Designing a nanobody against type II secretion system protein D from Escherichia coli

Target sequence: MVTKVVPVRNVSVRELAPILRQMIDSAGSGNVVNYDPSNVIMLTGRASVVERLTEVIQRVDHAGIAPKR

Starting nanobody, numbered sequentially along the chain: QVQLQESGGGLVMTGGSLRLSCAVSGRTLSVFAVAWFRQAPGKEREFVSGMLWNVDLSYSADSVKDRFTISRDKTKNTVYLQMNSLKPEDTAVYYCAATTSRRPMYLNSADEYEYWGQGTQVTVSS

Backbone model:
Amino acid sequence: MVTKVVPVRNVSVRELAPILRQMIDSAGSGNVVNYDPSNVIMLTGRASVVERLTEVIQRVDHAGIAPKR
Amino acid sequence: QVQLQESGGGLVMTGGSLRLSCAVSGRTLSVFAVAWFRQAPGKEREFVSGMLWNVDLSYSADSVKDRFTISRDKTKNTVYLQMNSLKPEDTAVYYCAATTSRRPMYLNSADEYEYWGQGTQVTVSS
């Protein structure tokens, strides 16, 4: 069980949160805690799930495009 | 370029309460996250509670989450740890830690924090 904070620079946390929650629900573990004012995402869960979600967040943030739902 | 100084430790009876303080000085506008860790004699340092500096978003270890609350006062540049329902196993030196690096990080990993205080002793007697 780990807790990771992931700041984002180019996309809105509000737009990412539902999609990340769907990915966590499909994986069957962990929680996503979103916080919009500072554009930071908090991920709690198994390390492998948390790292996979981090990679997705950073890839989308690097592209500057919020993913479709 | 951030300095941390803990205070508020002491001797308390089982079931009692203490409030730890951590004064933050230096480049305080750069602080991203803060945390409390503790270390009992002969044990490894362990995470207690952590939070982001600019938003009220926190996480506490399962062993303390119902009893300890981290907070901060940005106007006083101070981090707090309210400890309630203290048990003898809470006896340890408590350390305040901070990072100024805004990047993906594990809130509960000591390696993520570059600034540390000297520690304050908390002793819980039976």
């Amino acid at each position: 069980m780990v807790t990771k904070v992931v700041p984002v620079r180019n996309v809105s946390v509000r737009e990412l949160a539902p999609i990340l929650r769907q990915m966590i629900d499909s994986a069957g573990s962990g929680n996503v805690v979103n916080y919009d004012p500072s554009n930071v995402i908090m991920l709690t869960g198994r390390a492998s799930v948390v790292e996979r979600l981090t990679e997705v967040i950073q890839r989308v943030d690097h592209a500057g495009i919020a993913p479709k739902r | 370029q951030v300095q941390l100084q803990e205070s508020g430790g002491g001797l308390v009876m089982t079931g009692g309460s203490l409030r730890l303080s951590c004064a933050v000085s230096g480049r305080t506008l750069s602080v991203f996250a803060v945390a409390w860790f503790r270390q009992a004699p002969g044990k490894e340092r362990e995470f207690v509670s952590g939070m982001l500096w600019n938003v009220d978003l926190s996480y506490s270890a399962d062993s303390v989450k119902d009893r300890f609350t981290i907070s901060r006062d940005k106007t006083k540049n101070t981090v707090y740890l309210q400890m309630n329902s203290l048990k003898p196993e809470d006896t340890a030196v408590y350390y305040c830690a901070a990072t100024t690096s805004r990047r993906p990080m594990y809130l509960n990993s000591a390696d993520e924090y570059e600034y540390w205080g000297q520690g304050t002793q908390v002793t819980v007697s039976s």

All structures and binding outcomes here are computed predictions rather than measurements.

1. Claim: the design with V to I at position 55 (CDR2) and Y to F at position 106 (CDR3) is a better predicted binder than the starting nanobody. Agree or disagree? Prediction: Disagree; it binds worse. The binder's V55 rests against target Y35 and S38, while its Y106 lies on target V2 and K4 and hydrogen-bonds to E51. The variant cannot be placed reliably. Phenylalanine lacks the hydroxyl for that bond, a plausible cost, though the larger I55 may contribute. The start remains the running best.

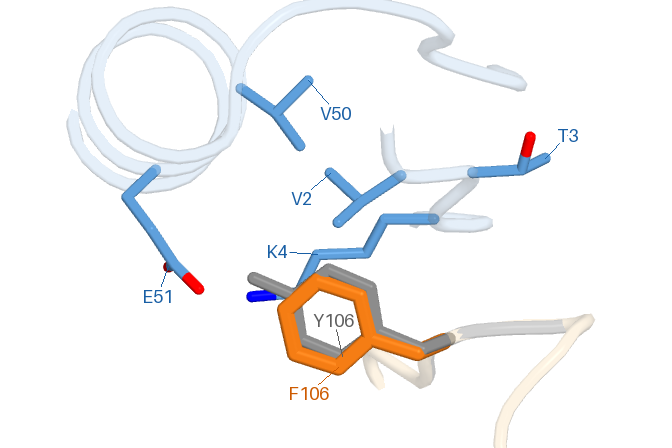
Y to F at position 106 near target V2, K4 and E51, with the old side chain gray, the new one orange and target residues blue. Dashes in these pictures mark polar contacts in a single prediction; a bond that most other predictions lack is treated as absent in the text.

2. Predict the outcome of D to R at position 56 (CDR2) and S to P at position 101 (CDR3) on complex formation. Prediction: Complex formation is favoured. The binder's D56 only grazes target Y35, and neither new residue holds a steady contact. Gains appear elsewhere: binder L57 meets target V40, and binder R102 and N108 hydrogen-bond to the backbone of target N39 and T3, respectively. Proline may stiffen CDR3, or removing an acid near target D36 may help. Both edits enter the running best.

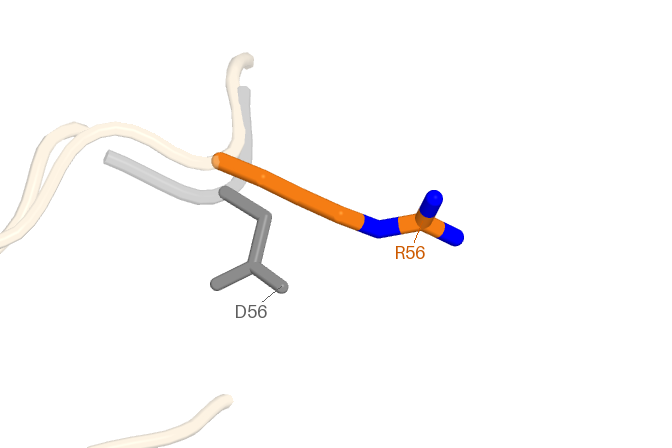
D to R at position 56, with no target residue close enough to draw.

3. Is the design with R to I at position 103 and P to S at position 104, both in CDR3, a predicted improvement over the running best? Prediction: No, it is a large step backward. The binder's R103 only brushes target V5 and P7, while its P104 sits against P7. With both replaced, no dependable binding arrangement emerges. Serine lacks proline's nonpolar ring and backbone restraint, either of which could matter. Neither edit is kept.

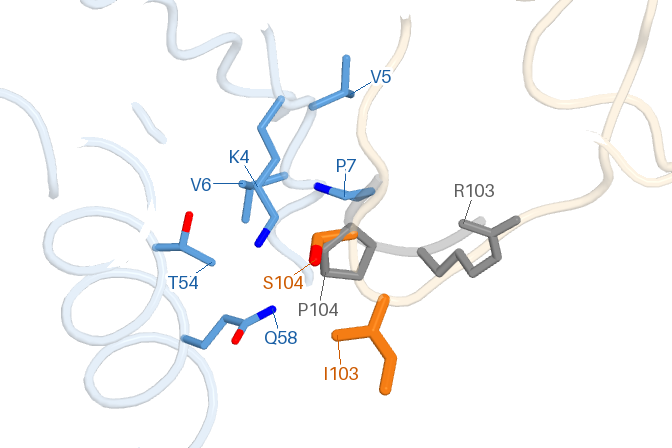
R to I at position 103 and P to S at position 104, near target V5, V6 and P7.

4. Would V to G at position 55 with M to I at position 105 (CDR3) be expected to mature affinity? Prediction: No, the pair erodes affinity sharply. In the running best, binder V55 leans on target D36, and binder M105 contacts target V5 through both its side chain and a backbone hydrogen bond. The variant's placement is uncertain, so the loss cannot be traced to either edit. The pair is discarded.

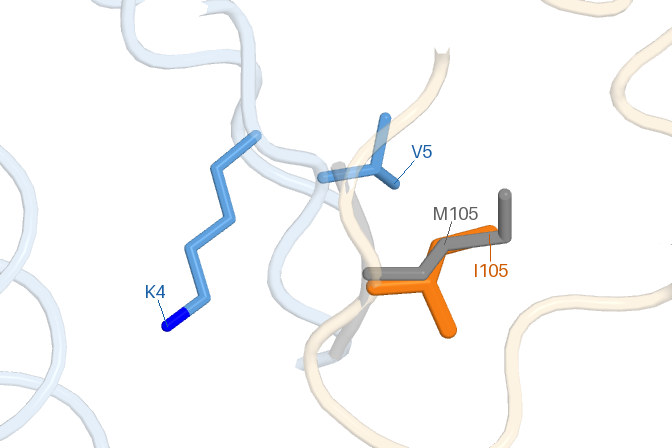
M to I at position 105, beside target K4 and V5.

5. What happens to predicted binding when CDR3 carries P to G at position 104 and L to T at position 107? Prediction: Binding probably deteriorates greatly. The binder's P104 touches target P7 and its L107 pairs backbone to backbone with target T3, but the variant finds no convincing fit. Glycine may loosen the segment that runs along this target strand, and threonine offers less nonpolar surface than leucine. The running best stands.

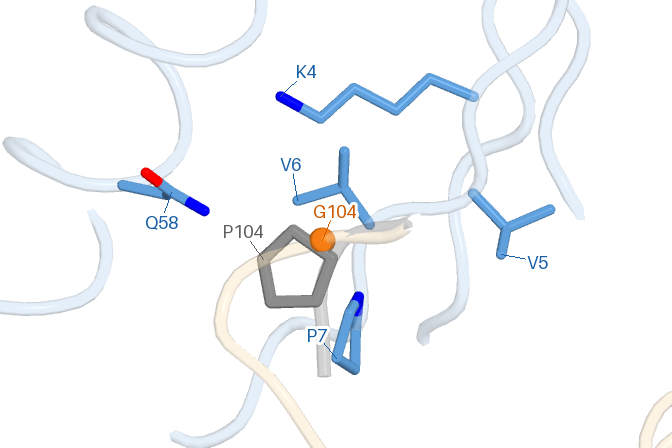
P to G at position 104, near target V5, V6 and P7.

6. Claim: the design with M to I at position 105 and S to K at position 109, both in CDR3, is a better predicted binder than the running best. Agree or disagree? Prediction: Disagree; it is about equal. The binder's I105 keeps the backbone bond to target V5 but loses methionine's side-chain contact. Binder L107 now reaches V5, perhaps compensating, while binder L57 leaves target V40. K109 skims target V2, where serine had no steady contact. Isoleucine is thus tolerated here, but neither edit is carried forward.

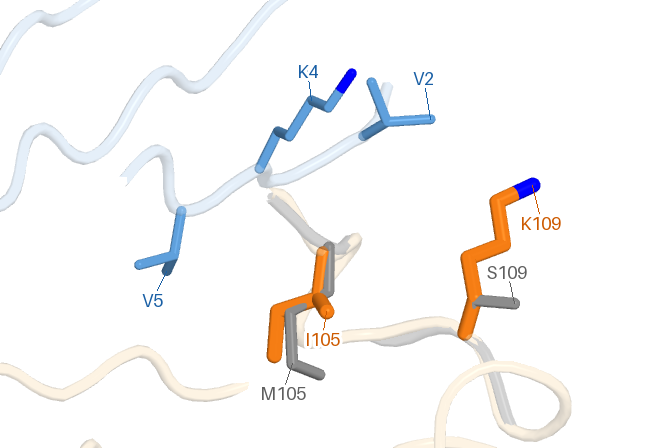
M to I at position 105 and S to K at position 109, near target V2, K4 and V5.

7. Predict the outcome of Y to M at position 106 and L to F at position 107 on complex formation. Prediction: Complex formation is strongly disfavoured, and no trustworthy complex is modelled. Methionine cannot reproduce the ring that binder Y106 lays on target V2 and K4, or its hydrogen bond to E51. A bulkier residue at binder position 107 might also disturb the backbone pairing with target T3. Both edits are dropped.

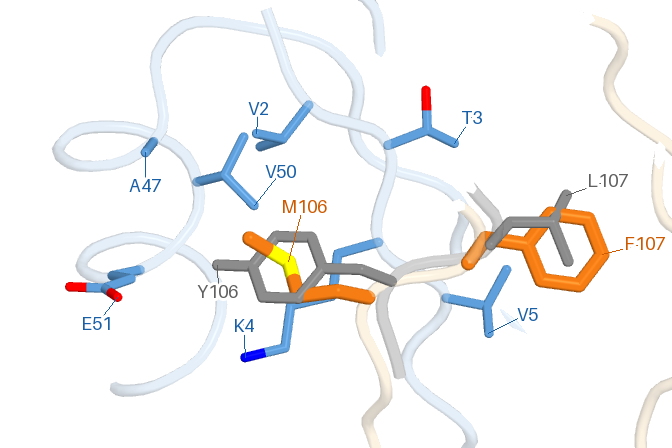
Y to M at position 106 and L to F at position 107, near target V2, T3, K4 and E51.

8. Is the design with V to H at position 55 and M to W at position 105 a predicted improvement over the running best? Prediction: No, it falls far behind. The binder's V55 lies against target D36 and its M105 against target V5; with rings at both positions, the nanobody has no well-defined placement. Crowding at either site is a reasonable guess. The running best is unchanged.

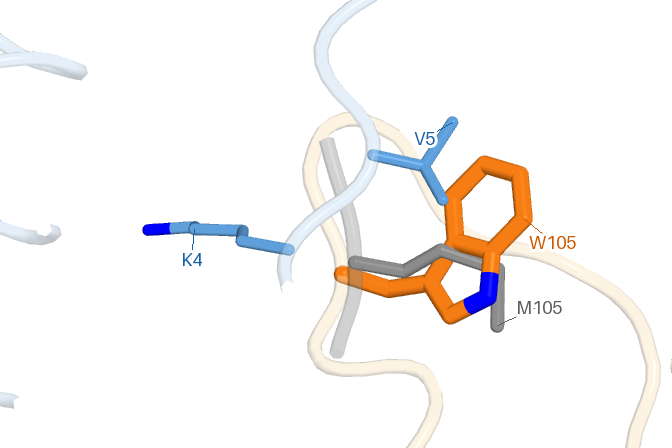
M to W at position 105, beside target K4 and V5.

9. Would L to H at position 52 with Y to E at position 59, both in CDR2, be expected to mature affinity? Prediction: No, affinity erodes severely. The binder's L52 covers target V5 and V40, and its Y59 rests on target T3. The variant cannot be positioned with confidence. A polar ring and a carboxylate probably suit this largely nonpolar strand surface poorly, so far as a double edit can show. Neither is retained.

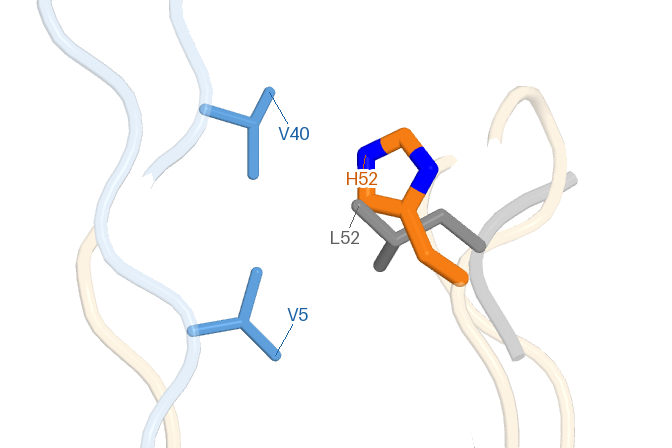
L to H at position 52, next to target V5 and V40.

10. What happens to predicted binding with L to I at position 52 and R to Y at position 103? Prediction: Binding probably deteriorates a great deal, and the modelled arrangement becomes unreliable. Isoleucine is as hydrophobic as the binder's L52 but branches nearer the backbone, so it may fit target V5 and V40 less well. Tyrosine could also be responsible, although the binder's R103 makes only glancing contact with target V5 and P7. Both edits are set aside.

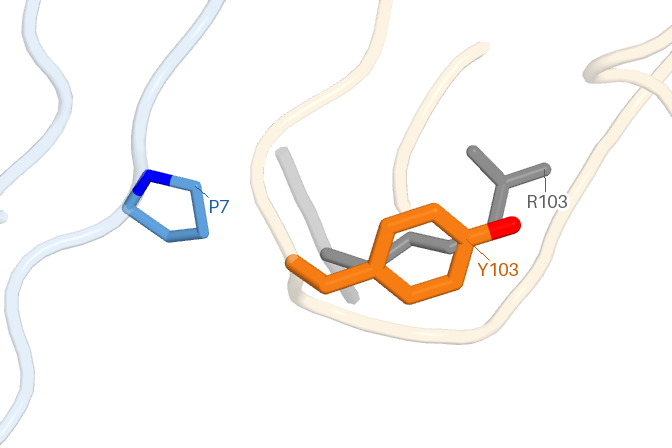
R to Y at position 103, near target P7.

11. Claim: the design with M to Y at position 105 and L to R at position 107 is a better predicted binder than the running best. Agree or disagree? Prediction: Disagree; it binds far worse. The binder's M105 and L107 form backbone bonds with target V5 and T3, respectively, and the variant settles into no credible complex. Both new residues could in principle make those bonds, which suggests that their bulk, or arginine's charge, is the obstacle. The running best stays.

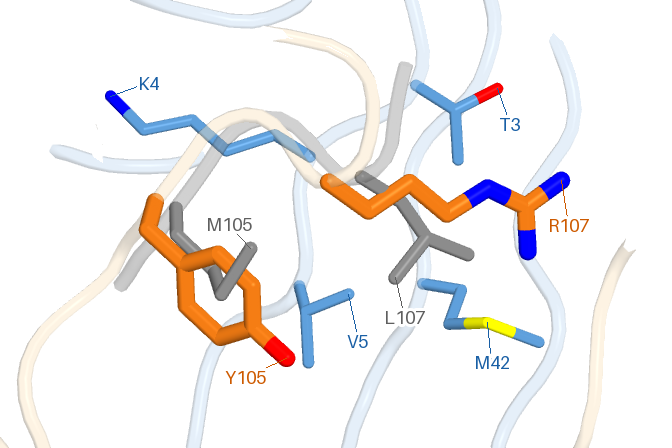
M to Y at position 105 and L to R at position 107, near target T3, V5 and M42.

12. Predict the outcome of Y to L at position 106 and L to D at position 107 on complex formation. Prediction: Complex formation is heavily disfavoured, with the binder's position left in doubt. Leucine cannot hydrogen-bond to target E51 as binder Y106 does. Aspartate tends to favour strand conformations poorly and may weaken the pairing of binder position 107 with target T3. Neither edit goes forward.

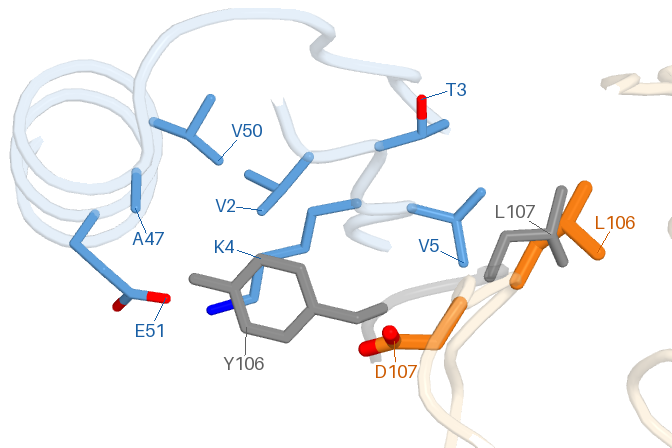
Y to L at position 106 and L to D at position 107, laid onto the earlier design's pose near target V2, T3, K4 and E51.

13. Is the design with R to W at position 102 and R to I at position 103, both in CDR3, a predicted improvement over the running best? Prediction: No, it is a step backward. The binder's W102 still lies on target P7 but loses arginine's hydrogen bonds to the backbone of target S38 and N39, a likely cost despite a new contact between binder V55 and S38. I103 brushes target V5 and P7 as arginine did. That the complex holds with I103 hints that serine at 104 was the larger problem in design 3. The edits are not kept.

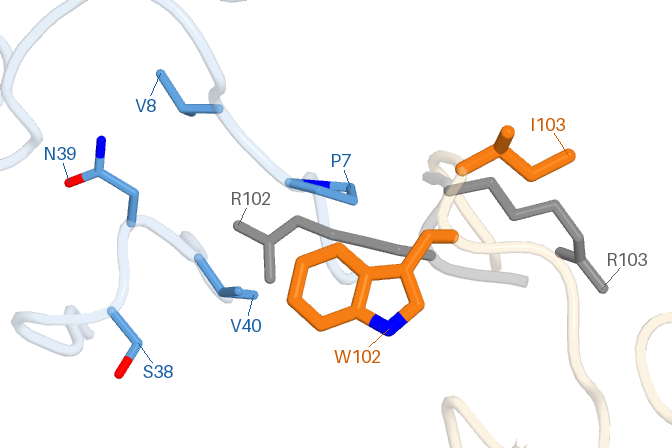
R to W at position 102 and R to I at position 103, near target P7, S38 and N39.

14. Would F to L at position 32 (CDR1) with Y to F at position 59 be expected to mature affinity? Prediction: No, affinity erodes steeply. The binder's F32 sits on target V5 and its Y59 on target T3, and the variant yields no reliable structure with the target. Leucine may underfill the space beside V5. The tyrosine hydroxyl may matter too, though no hydrogen bond to the target explains why. Both edits are rejected.

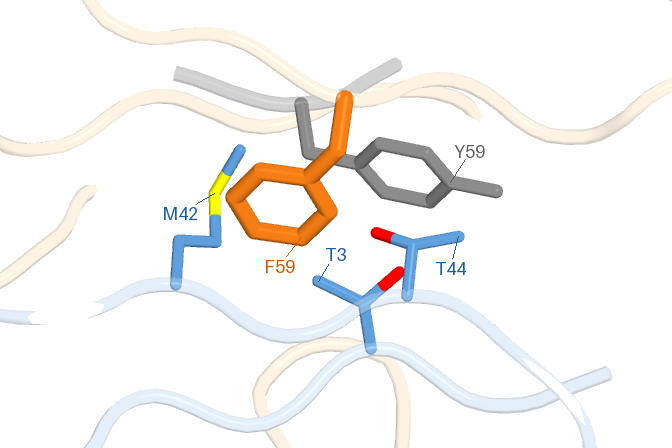
Y to F at position 59, near target T3, M42 and T44.

15. What happens to predicted binding with V to G at position 55 and D to S at position 111 (CDR3)? Prediction: Binding probably improves. The binder's G55 only skims target D36, where valine pressed, and S38; position 111 has no steady contact before or after. Binder L52 now meets D36, the backbone of binder R56 hydrogen-bonds to it, and binder L57 trades target V40 for Y35. Binder R102 loses its hold on target P7 and S38. Glycine may let CDR2 settle closer, although it fared badly alongside I105 in design 4, so context seems to matter. Both edits join the running best.

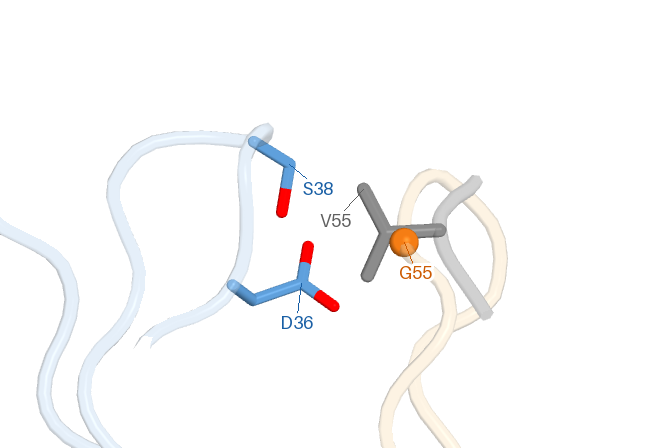
V to G at position 55, beside target D36 and S38.

16. Claim: the design with N to H at position 54 (CDR2) and E to D at position 114 (CDR3) is a better predicted binder than the running best. Agree or disagree? Prediction: Agree, it binds better. The binder's H54 grazes target S38 just as asparagine did, and neither acid at 114 holds a contact, so the edited residues' contacts do not explain the gain. Elsewhere, binder R102 regains target P7 and its bond to the S38 backbone, while binder P104 leaves target helix residues T54 and Q58. This design becomes the running best.

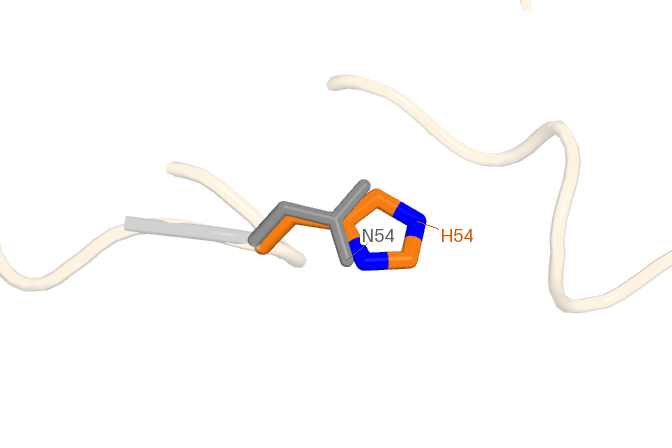
N to H at position 54, with no target residue near enough to show.

17. Predict the outcome of Y to S at position 106 and N to S at position 108, both in CDR3, on complex formation. Prediction: Complex formation is strongly disfavoured, and the binding arrangement becomes uncertain. Serine is probably too short to span target V2, K4 and E51 as binder Y106 does. It may also miss the target T3 backbone, to which binder N108 hydrogen-bonds. The running best holds.

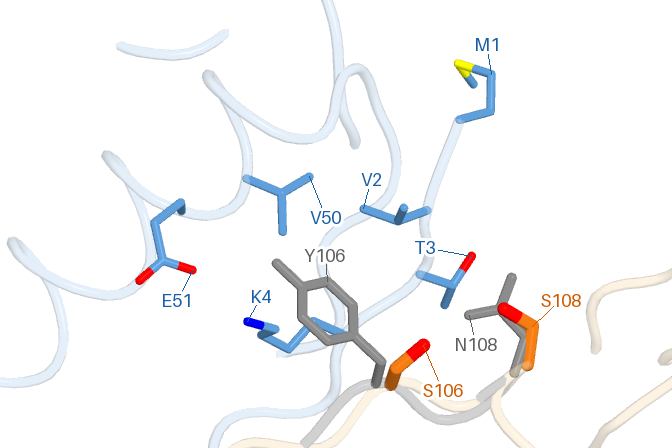
Y to S at position 106 and N to S at position 108, near target V2, T3, K4 and E51.

18. Is the design with G to V at position 55 and P to S at position 101, restoring the starting residues, a predicted improvement over the running best? Prediction: No, it is a large step backward. The binder's V55 lies against target Y35, whereas glycine skimmed D36 and S38. Binder L52 and R56 lose target D36, and binder L57 loses target N34. This fits the idea that valine holds CDR2 away, though proline at 101, which has no steady target contact, could matter through loop shape. G55 and P101 stay.

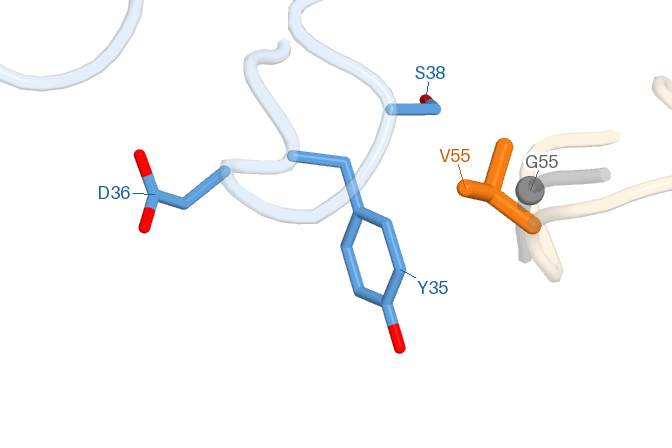
G to V at position 55, near target Y35, D36 and S38.

19. Would L to F at position 52 with R to H at position 102 be expected to mature affinity? Prediction: No, affinity erodes greatly. The binder's F52 keeps leucine's contacts with target V5, D36 and V40 and adds M42. Its H102 bonds through its backbone to target R9 but gives up arginine's contacts with P7 and the S38 backbone, while binder P104 returns to target T54 and Q58. As in design 13, losing arginine's reach is a plausible cause, though phenylalanine may share the blame. Neither edit is kept.

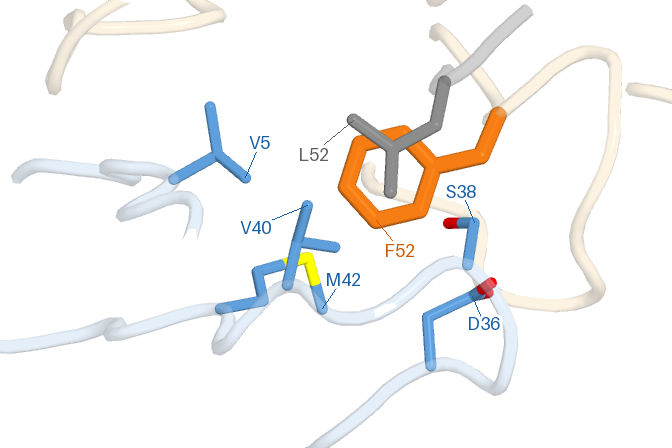
L to F at position 52, among target V5, D36, V40 and M42.

The best design overall is design 16, which carries H54, G55, R56, P101, S111 and D114. It is predicted to bind far better than the start, with moderate confidence in the modelled interface.

Final sequence: QVQLQESGGGLVMTGGSLRLSCAVSGRTLSVFAVAWFRQAPGKEREFVSGMLWHGRLSYSADSVKDRFTISRDKTKNTVYLQMNSLKPEDTAVYYCAATTPRRPMYLNSASEYDYWGQGTQVTVSS

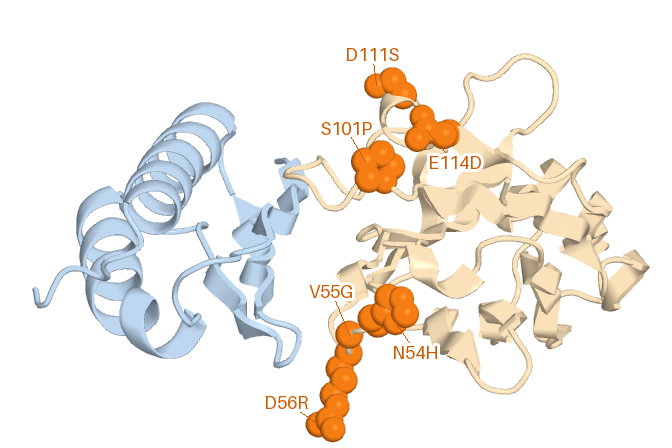
The final complex, with the target pale blue, the binder pale orange and side chains that differ from the start as orange spheres.

For this target, the predictions favour a CDR3 that pairs with the strand from V2 to P7. Binder M105 and L107 supply backbone bonds to target V5 and T3 and appear to need moderately sized nonpolar side chains. Around them, the favoured binder residues are P104 against target V6 and P7, R102 reaching the target S38 backbone, N108 bonding to the target T3 backbone, and Y106, whose ring and hydroxyl serve target V2, K4 and E51.

The predictions also favour binder F32 and L52 over target V5 and V40, binder Y59 on target T3, and binder L57 across target N34 to D36 and M42. Glycine at binder position 55, with proline at 101, accompanies a CDR2 backbone that reaches target D36.

They argue against replacing binder R102, P104 or Y106, putting large rings at 105, or bringing charge to 59 or 107, although paired edits leave each individual cause an inference. Every predicted gain comes from edits at the rim of the interface or away from it, with the central side chains left intact.